# Mutating a minibinder against a carrier domain-containing protein

A tyrosine, with its broad ring and polar tip, stands among two methionines and a leucine on one helix of the target, a carrier domain-containing protein from Candidatus Giovannonibacteria. Threonines and other polar residues border this largely nonpolar patch.

Target sequence: MATKEVLFEDFCGFLGECFGLTPEDIVLDSKIVDFTSTLGLMYFAMQVHTQYGVNLPLSSRGFTEETTVRGALDLINSRAA

Starting binder, 66 residues: PTMREALLRSVADAVEKGESEETILFFLKGYGDSYRAAYPGEAEEQTRIVDEAMEEARRRVRERRQ

A model of the two together, with the target as the first chain:
Amino acid sequence: MATKEVLFEDFCGFLGECFGLTPEDIVLDSKIVDFTSTLGLMYFAMQVHTQYGVNLPLSSRGFTEETTVRGALDLINSRAA
Amino acid sequence: PTMREALLRSVADAVEKGESEETILFFLKGYGDSYRAAYPGEAEEQTRIVDEAMEEARRRVRERRQ
Repeated sequence: MATKEVLFEDFCGFLGECFGLTPEDIVLDSKIVDFTSTLGLMYFAMQVHTQYGVNLPLSSRGFTEETTVRGALDLINSRAA
Repeated sequence: PTMREALLRSVADAVEKGESEETILFFLKGYGDSYRAAYPGEAEEQTRIVDEAMEEARRRVRERRQ
């Protein structure tokens, strides 16, 4: 039962590409909405779907204003399993 | 809230945060394109909602500058 786990460093690169961030400045406990806006968060959820094939709806079950980098990464990896 | 309500609220928030019209429309177009690819059965309603949100964004940015 092997699945490709998305590594933190790879996810930071992805975040940097989406929002024009320096990947080295990204930490696990940052809220993603703090890099952007709630609109950017909705955009980002759909880019996650495109990049990782993970269906993350706009509801509270997916990405919210409280979603951290850790939370998003964990959600992606749990749904990829 | 409904997706329409969430999207329009997010547009208002982006405008209040001072995001440029270019950035807001970029996010809306990207969101809509990816959503329609992911959920083709919702494509017509999604297009209408995104178009509405883009019009709202243009209006709010214009009002912010006046």

The binder met the site with its first two helices and a loop. At each step, a script made one mutation in the best design so far, called the current lead. Nothing was tested in the laboratory: all structures and effects on binding were computed.

## Step 1: Tyr39Phe

Tyr39Phe was a large predicted loss for binding. The binder's loop residue Tyr39 had hydrogen-bonded to target Asn55, and the mutant could not be placed reliably on the target. Phenylalanine lacks the hydroxyl, which suggested that this polar link mattered to the starting design.

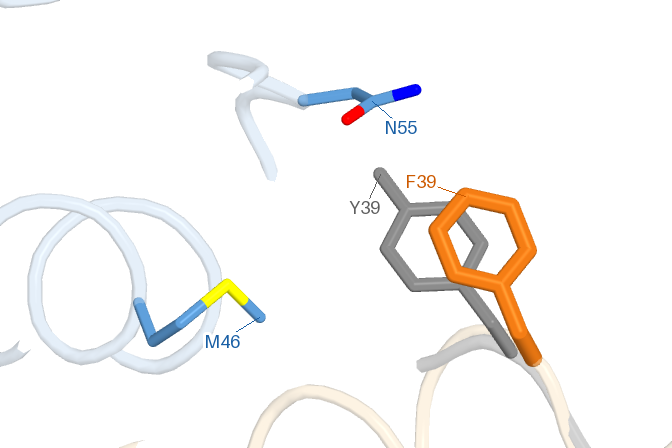
Tyr39Phe, laid onto the earlier pose near target Met46 and Asn55, with the old side chain gray, the new one orange and target residues blue. The close-ups each come from a single predicted structure, whose polar contacts are dashed; the text follows the consensus of the predictions, so the two can differ.

## Step 2: Asp13Thr

Relative to the current lead, Asp13Thr seemed in the model to strongly disfavor complex formation. Asp13, on the binder's first helix, had hydrogen-bonded to target Thr38; with threonine, no dependable arrangement emerged. A short, branched, uncharged side chain was probably a poor substitute for the carboxylate.

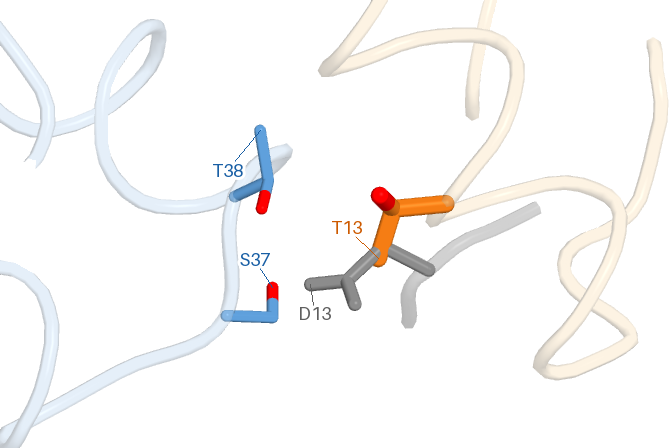
Asp13Thr beside target Ser37 and Thr38.

## Step 3: Asp13Arg

The Asp13Arg mutant was expected to bind far less avidly than the current lead, and its position too was uncertain. Arginine is long and positive, and donates hydrogen bonds where aspartate accepts them. Both replacements pointed to a need for an acceptor facing target Thr38 at this stage.

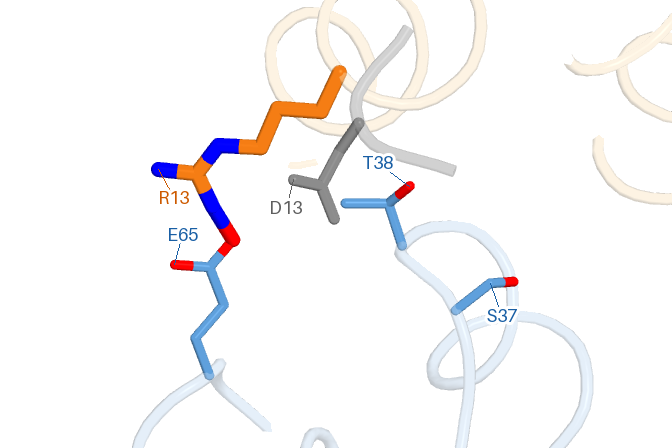
Asp13Arg with target Ser37, Thr38 and Glu65.

## Step 4: Leu7Phe

Leu7Phe was computed to be a severe loss for binding. Leu7, on the binder's first helix, had rested against target Met42, whereas the mutant yielded no trustworthy complex. Both side chains are hydrophobic, so the ring's size or shape was the likelier problem.

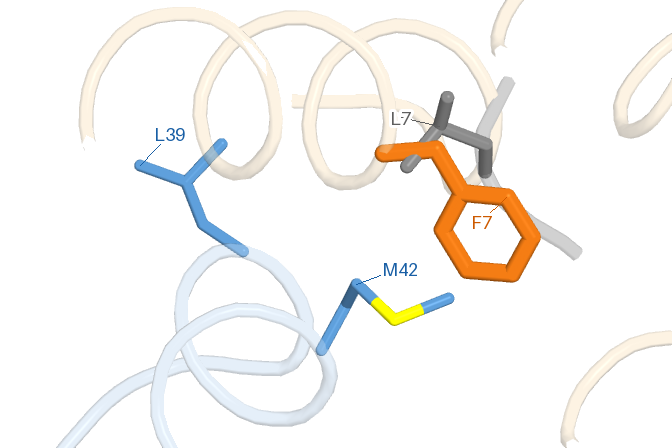
Leu7Phe near target Leu39 and Met42.

## Step 5: Phe27Gln

Phe27Gln was predicted to favor complex formation and became the current lead. On the binder's second helix, Phe27 had contacted target Phe19, Leu39, Gly40 and Tyr43. Glutamine kept only Leu39 and Tyr43, while binder Asp13 gained packing against Thr38. A slimmer, polar side chain may have suited this spot near the target's Thr36–Ser37 loop, despite touching less of the surface.

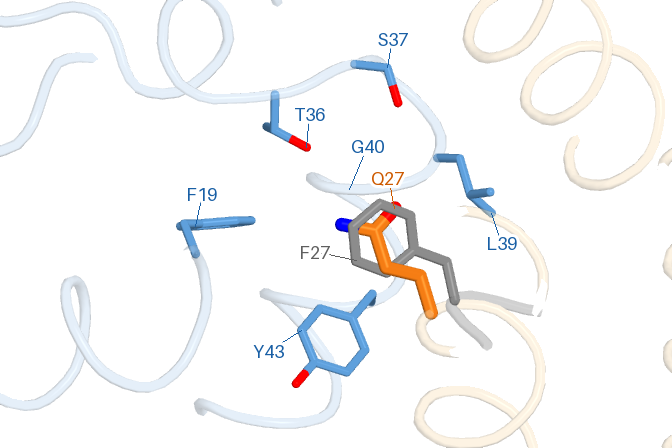
Phe27Gln among target Phe19, Thr36, Ser37, Leu39, Gly40 and Tyr43.

## Step 6: Ala14Ile

The Ala14Ile mutant was predicted to bind much less avidly than the current lead. Ala14, on the binder's first helix, had set its methyl group against target Leu39. With isoleucine the complex could not be modelled convincingly, perhaps because there was no room for a branched side chain.

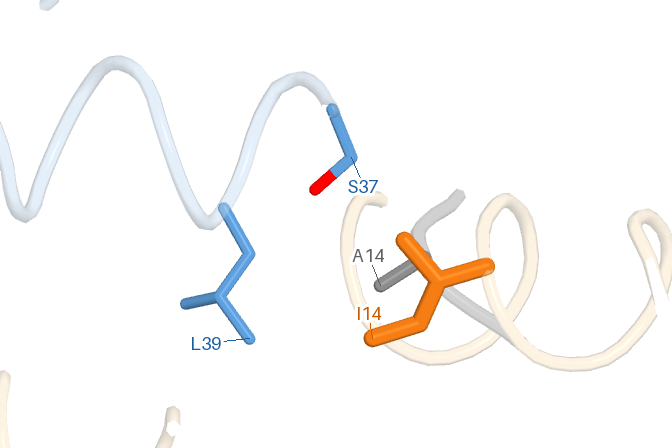
Ala14Ile beside target Ser37 and Leu39.

## Step 7: Tyr31Phe

Tyr31Phe was about binding-neutral in the prediction and was not retained. Either ring, projecting from the binder's second helix, lay against target Met42, Tyr43 and Met46, so the hydroxyl appeared dispensable. Elsewhere, binder Ala6 gained contact with Met42, Asp13 stopped packing against Thr38, and Lys17 lost its links to Thr36 and Ser37.

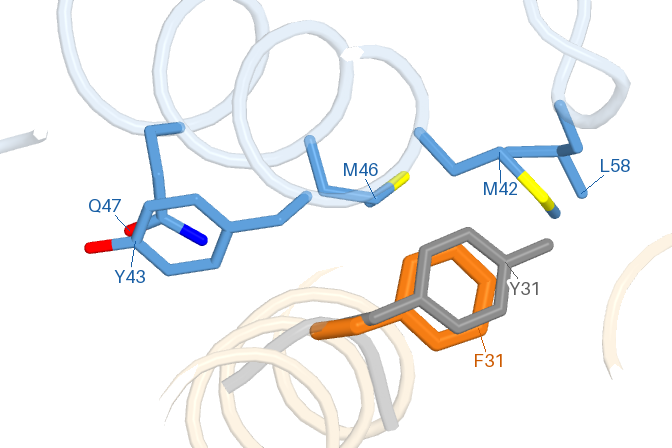
Tyr31Phe with target Met42, Tyr43, Met46, Gln47 and Leu58.

## Step 8: Gln27Leu

Against the current lead, Gln27Leu was computed to disfavor complex formation sharply. The binder's glutamine had touched target Leu39 and Tyr43, but the leucine mutant found no reliable placement. Those hydrophobic neighbors apparently did not make this a site for a hydrophobic side chain.

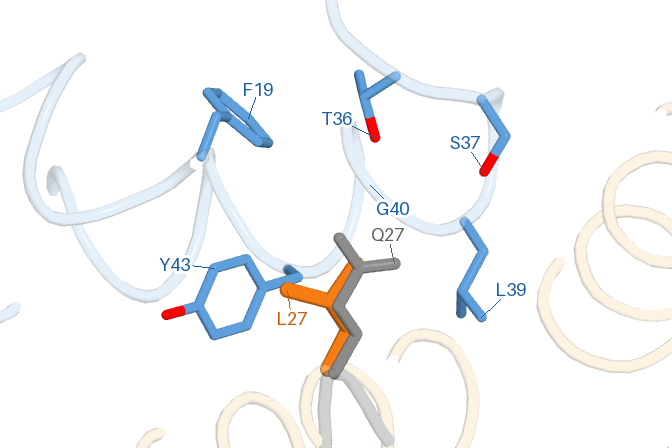
Gln27Leu, laid onto the earlier pose, among target Phe19, Thr36, Ser37, Leu39, Gly40 and Tyr43.

## Step 9: Phe26His

The Phe26His mutant was expected to bind more avidly, and it became the current lead, with Gln27 retained. Phe26, on the binder's second helix, had leaned on target Tyr43, which histidine only grazed. The contacts did not explain the gain, although a smaller, more polar ring may sit more comfortably at an interface edge.

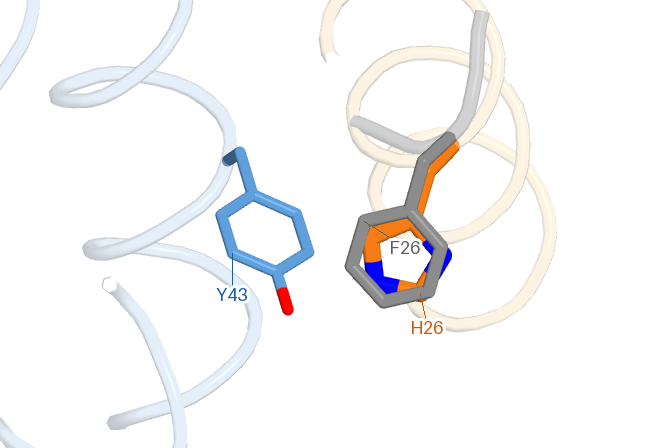
Phe26His beside target Tyr43.

## Step 10: Ser34Ala

Ser34Ala was modelled as roughly neutral for binding, and serine stayed. On the binder's second helix, Ser34 had touched target Met46 and hydrogen-bonded to Gln47 and Thr50; alanine kept only the Met46 contact. The bonds evidently added little, perhaps because water could satisfy the same groups.

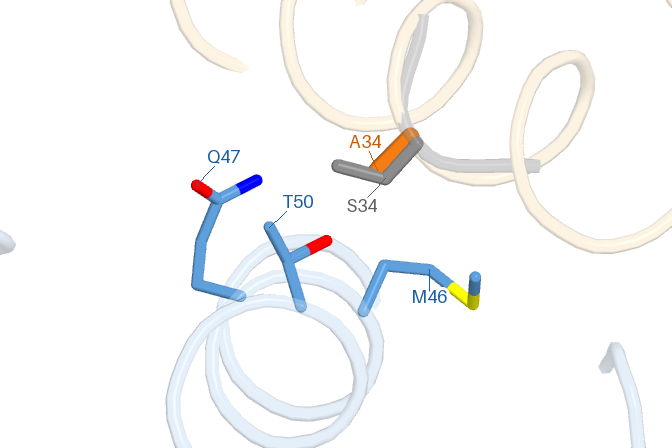
Ser34Ala with target Met46, Gln47 and Thr50.

## Step 11: Gln27Met

Relative to the current lead, Gln27Met seemed in the model to disfavor complex formation. Methionine added target Phe19 and Gly40 to glutamine's Leu39 and Tyr43, recovering the contacts of the original phenylalanine. However, binder Asp13 lost its hydrogen bonds to Thr38, and Ser10 its packing there. All three hydrophobic residues had now fared worse than glutamine, suggesting that the amide mattered.

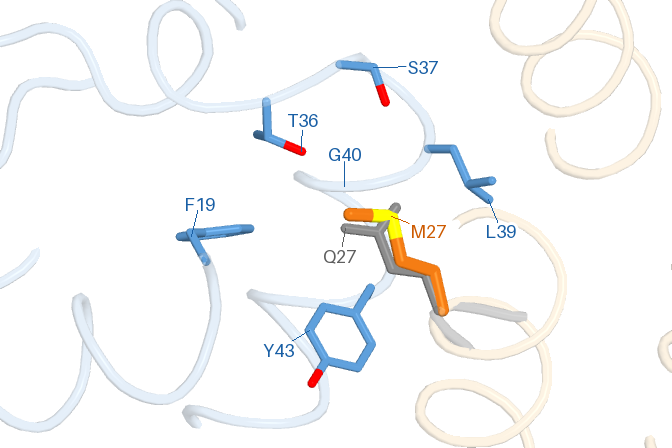
Gln27Met among target Phe19, Thr36, Ser37, Leu39, Gly40 and Tyr43.

## Step 12: Gly30Glu

The Gly30Glu mutant was predicted to bind less avidly than the current lead. Gly30, on the binder's second helix, had just brushed target Tyr43 and Gln47, whereas glutamate pressed against Tyr43. The added side chain may have hindered the close approach that glycine allowed.

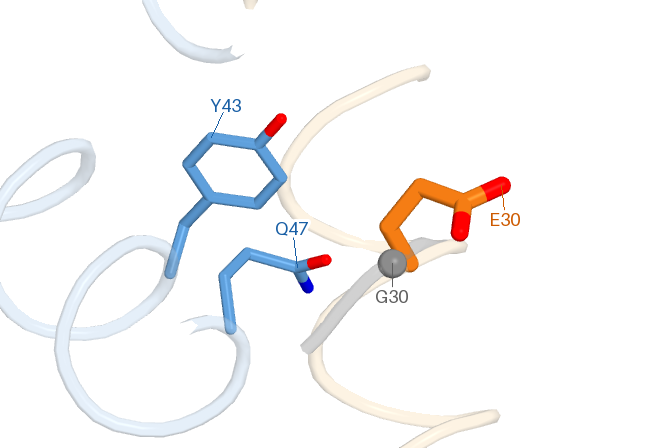
Gly30Glu near target Tyr43 and Gln47.

## Step 13: Ser10Asn

Ser10Asn was a predicted gain for binding and joined His26 and Gln27 in the current lead. Like serine, asparagine on the binder's first helix hydrogen-bonded to target Thr38 and packed against Thr38 and Leu39. Binder Val11 now reached Leu39, while Gln27 left it and Asp13 lost its bonds to Thr38. The longer amide may have allowed a better seating of the helix, though this exchange of contacts did not clearly account for the gain.

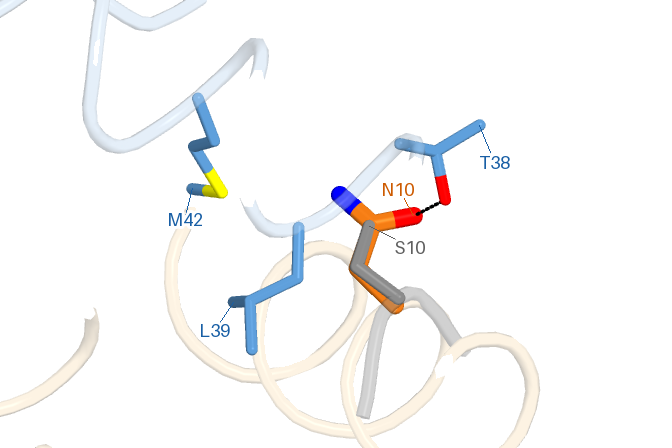
Ser10Asn with target Thr38, Leu39 and Met42.

## Step 14: Gly30Leu

Compared with the current lead, Gly30Leu was predicted to disfavor complex formation heavily. The backbone of binder Gly30 had by now formed a hydrogen bond to target Gln47, and leucine exchanged it for packing against Tyr43. The binder shifted: Asn10 left target Thr38, Ala14 moved from Leu39 to Thr38, and binder Pro1 and Glu19 bonded to Ser59 and Thr38, respectively. As with glutamate, added bulk was the probable cause.

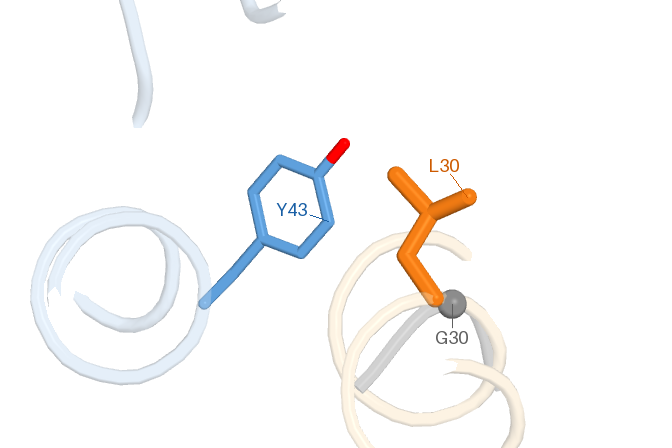
Gly30Leu beside target Tyr43, with the old binder laid onto the new pose.

## Step 15: Asn10Thr

The Asn10Thr mutant was expected to bind less avidly than the current lead. Threonine kept contact with target Thr38 and Leu39 and added Met42, but lacked asparagine's hydrogen bond to Thr38. Binder Asp13 regained its bonds and packing there, while Val11 lost Leu39. The direct bond from position 10, together with the Val11 contact, seemed the better arrangement.

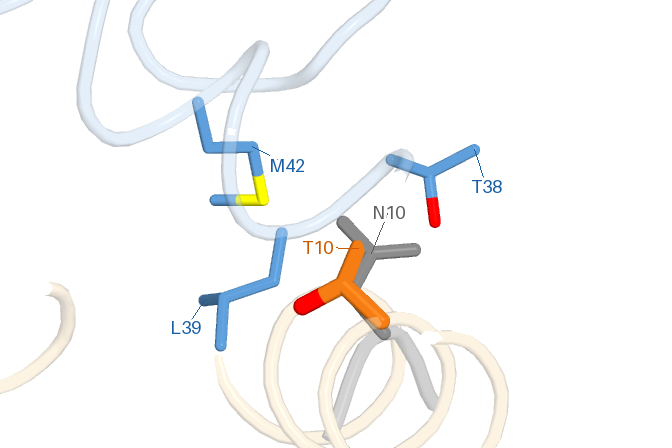
Asn10Thr with target Thr38, Leu39 and Met42.

## Step 16: Lys17Tyr

Lys17Tyr was a large computed loss for binding. Lys17, on the binder's first helix, had hydrogen-bonded to the backbone of target Thr36, whereas tyrosine scarcely reached Thr36 and Ser37. A flexible amine suits a backbone carbonyl, but the bond had also vanished in step 7 at little apparent cost, so the bulky ring may have shared the blame.

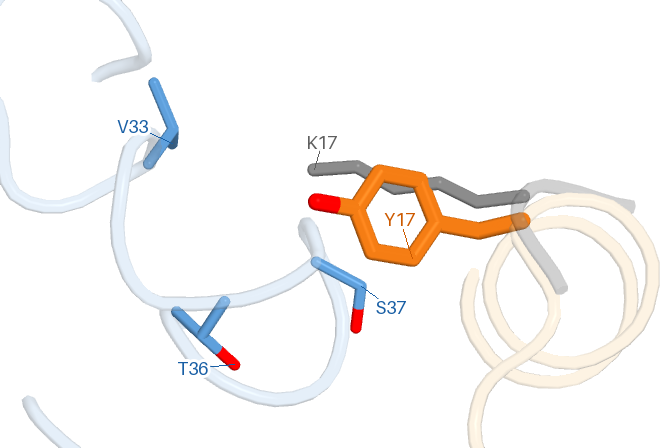
Lys17Tyr near target Val33, Thr36 and Ser37.

## What the predictions favored

The best design was Ser10Asn/Phe26His/Phe27Gln. It had a confidently modelled interface and was predicted to bind far better than the starting binder.

Final sequence: PTMREALLRNVADAVEKGESEETILHQLKGYGDSYRAAYPGEAEEQTRIVDEAMEEARRRVRERRQ

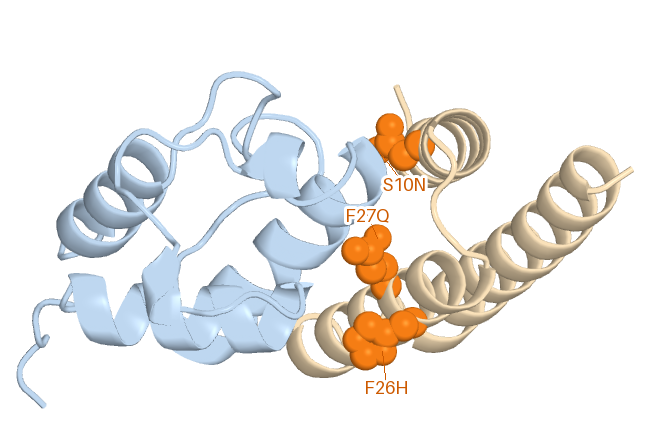
The final complex, with the target pale blue, the binder pale orange and the side chains that differ from the start as orange spheres.

The modelled interface had a hydrophobic center. Target Leu39 was surrounded by binder Val11, Ala14, Ile24 and Leu28, along with Asn10, and binder Leu7 met Met42. Binder Tyr31 covered target Met42, Tyr43, Met46 and Leu58, with Tyr35 sharing the last two. The predictions accepted either aromatic ring tried at position 31, and serine or alanine at 34.

Around this center they favored polar binder residues: Asn10 bonding to target Thr38, Lys17 to the Thr36 backbone, histidine at 26, and Gln27, which in the final model bonded to Thr36 and lay against Tyr43. Glycine was preferred at 30, where its backbone could reach target Gln47. Binder Asp13 and Tyr39 were sensitive to mutation early on, although neither featured among the final contacts.

Above all, the predictions argued against extra bulk at binder positions 7, 14, 17 and 30, and against hydrophobic side chains at 27, even those that touched more of the target.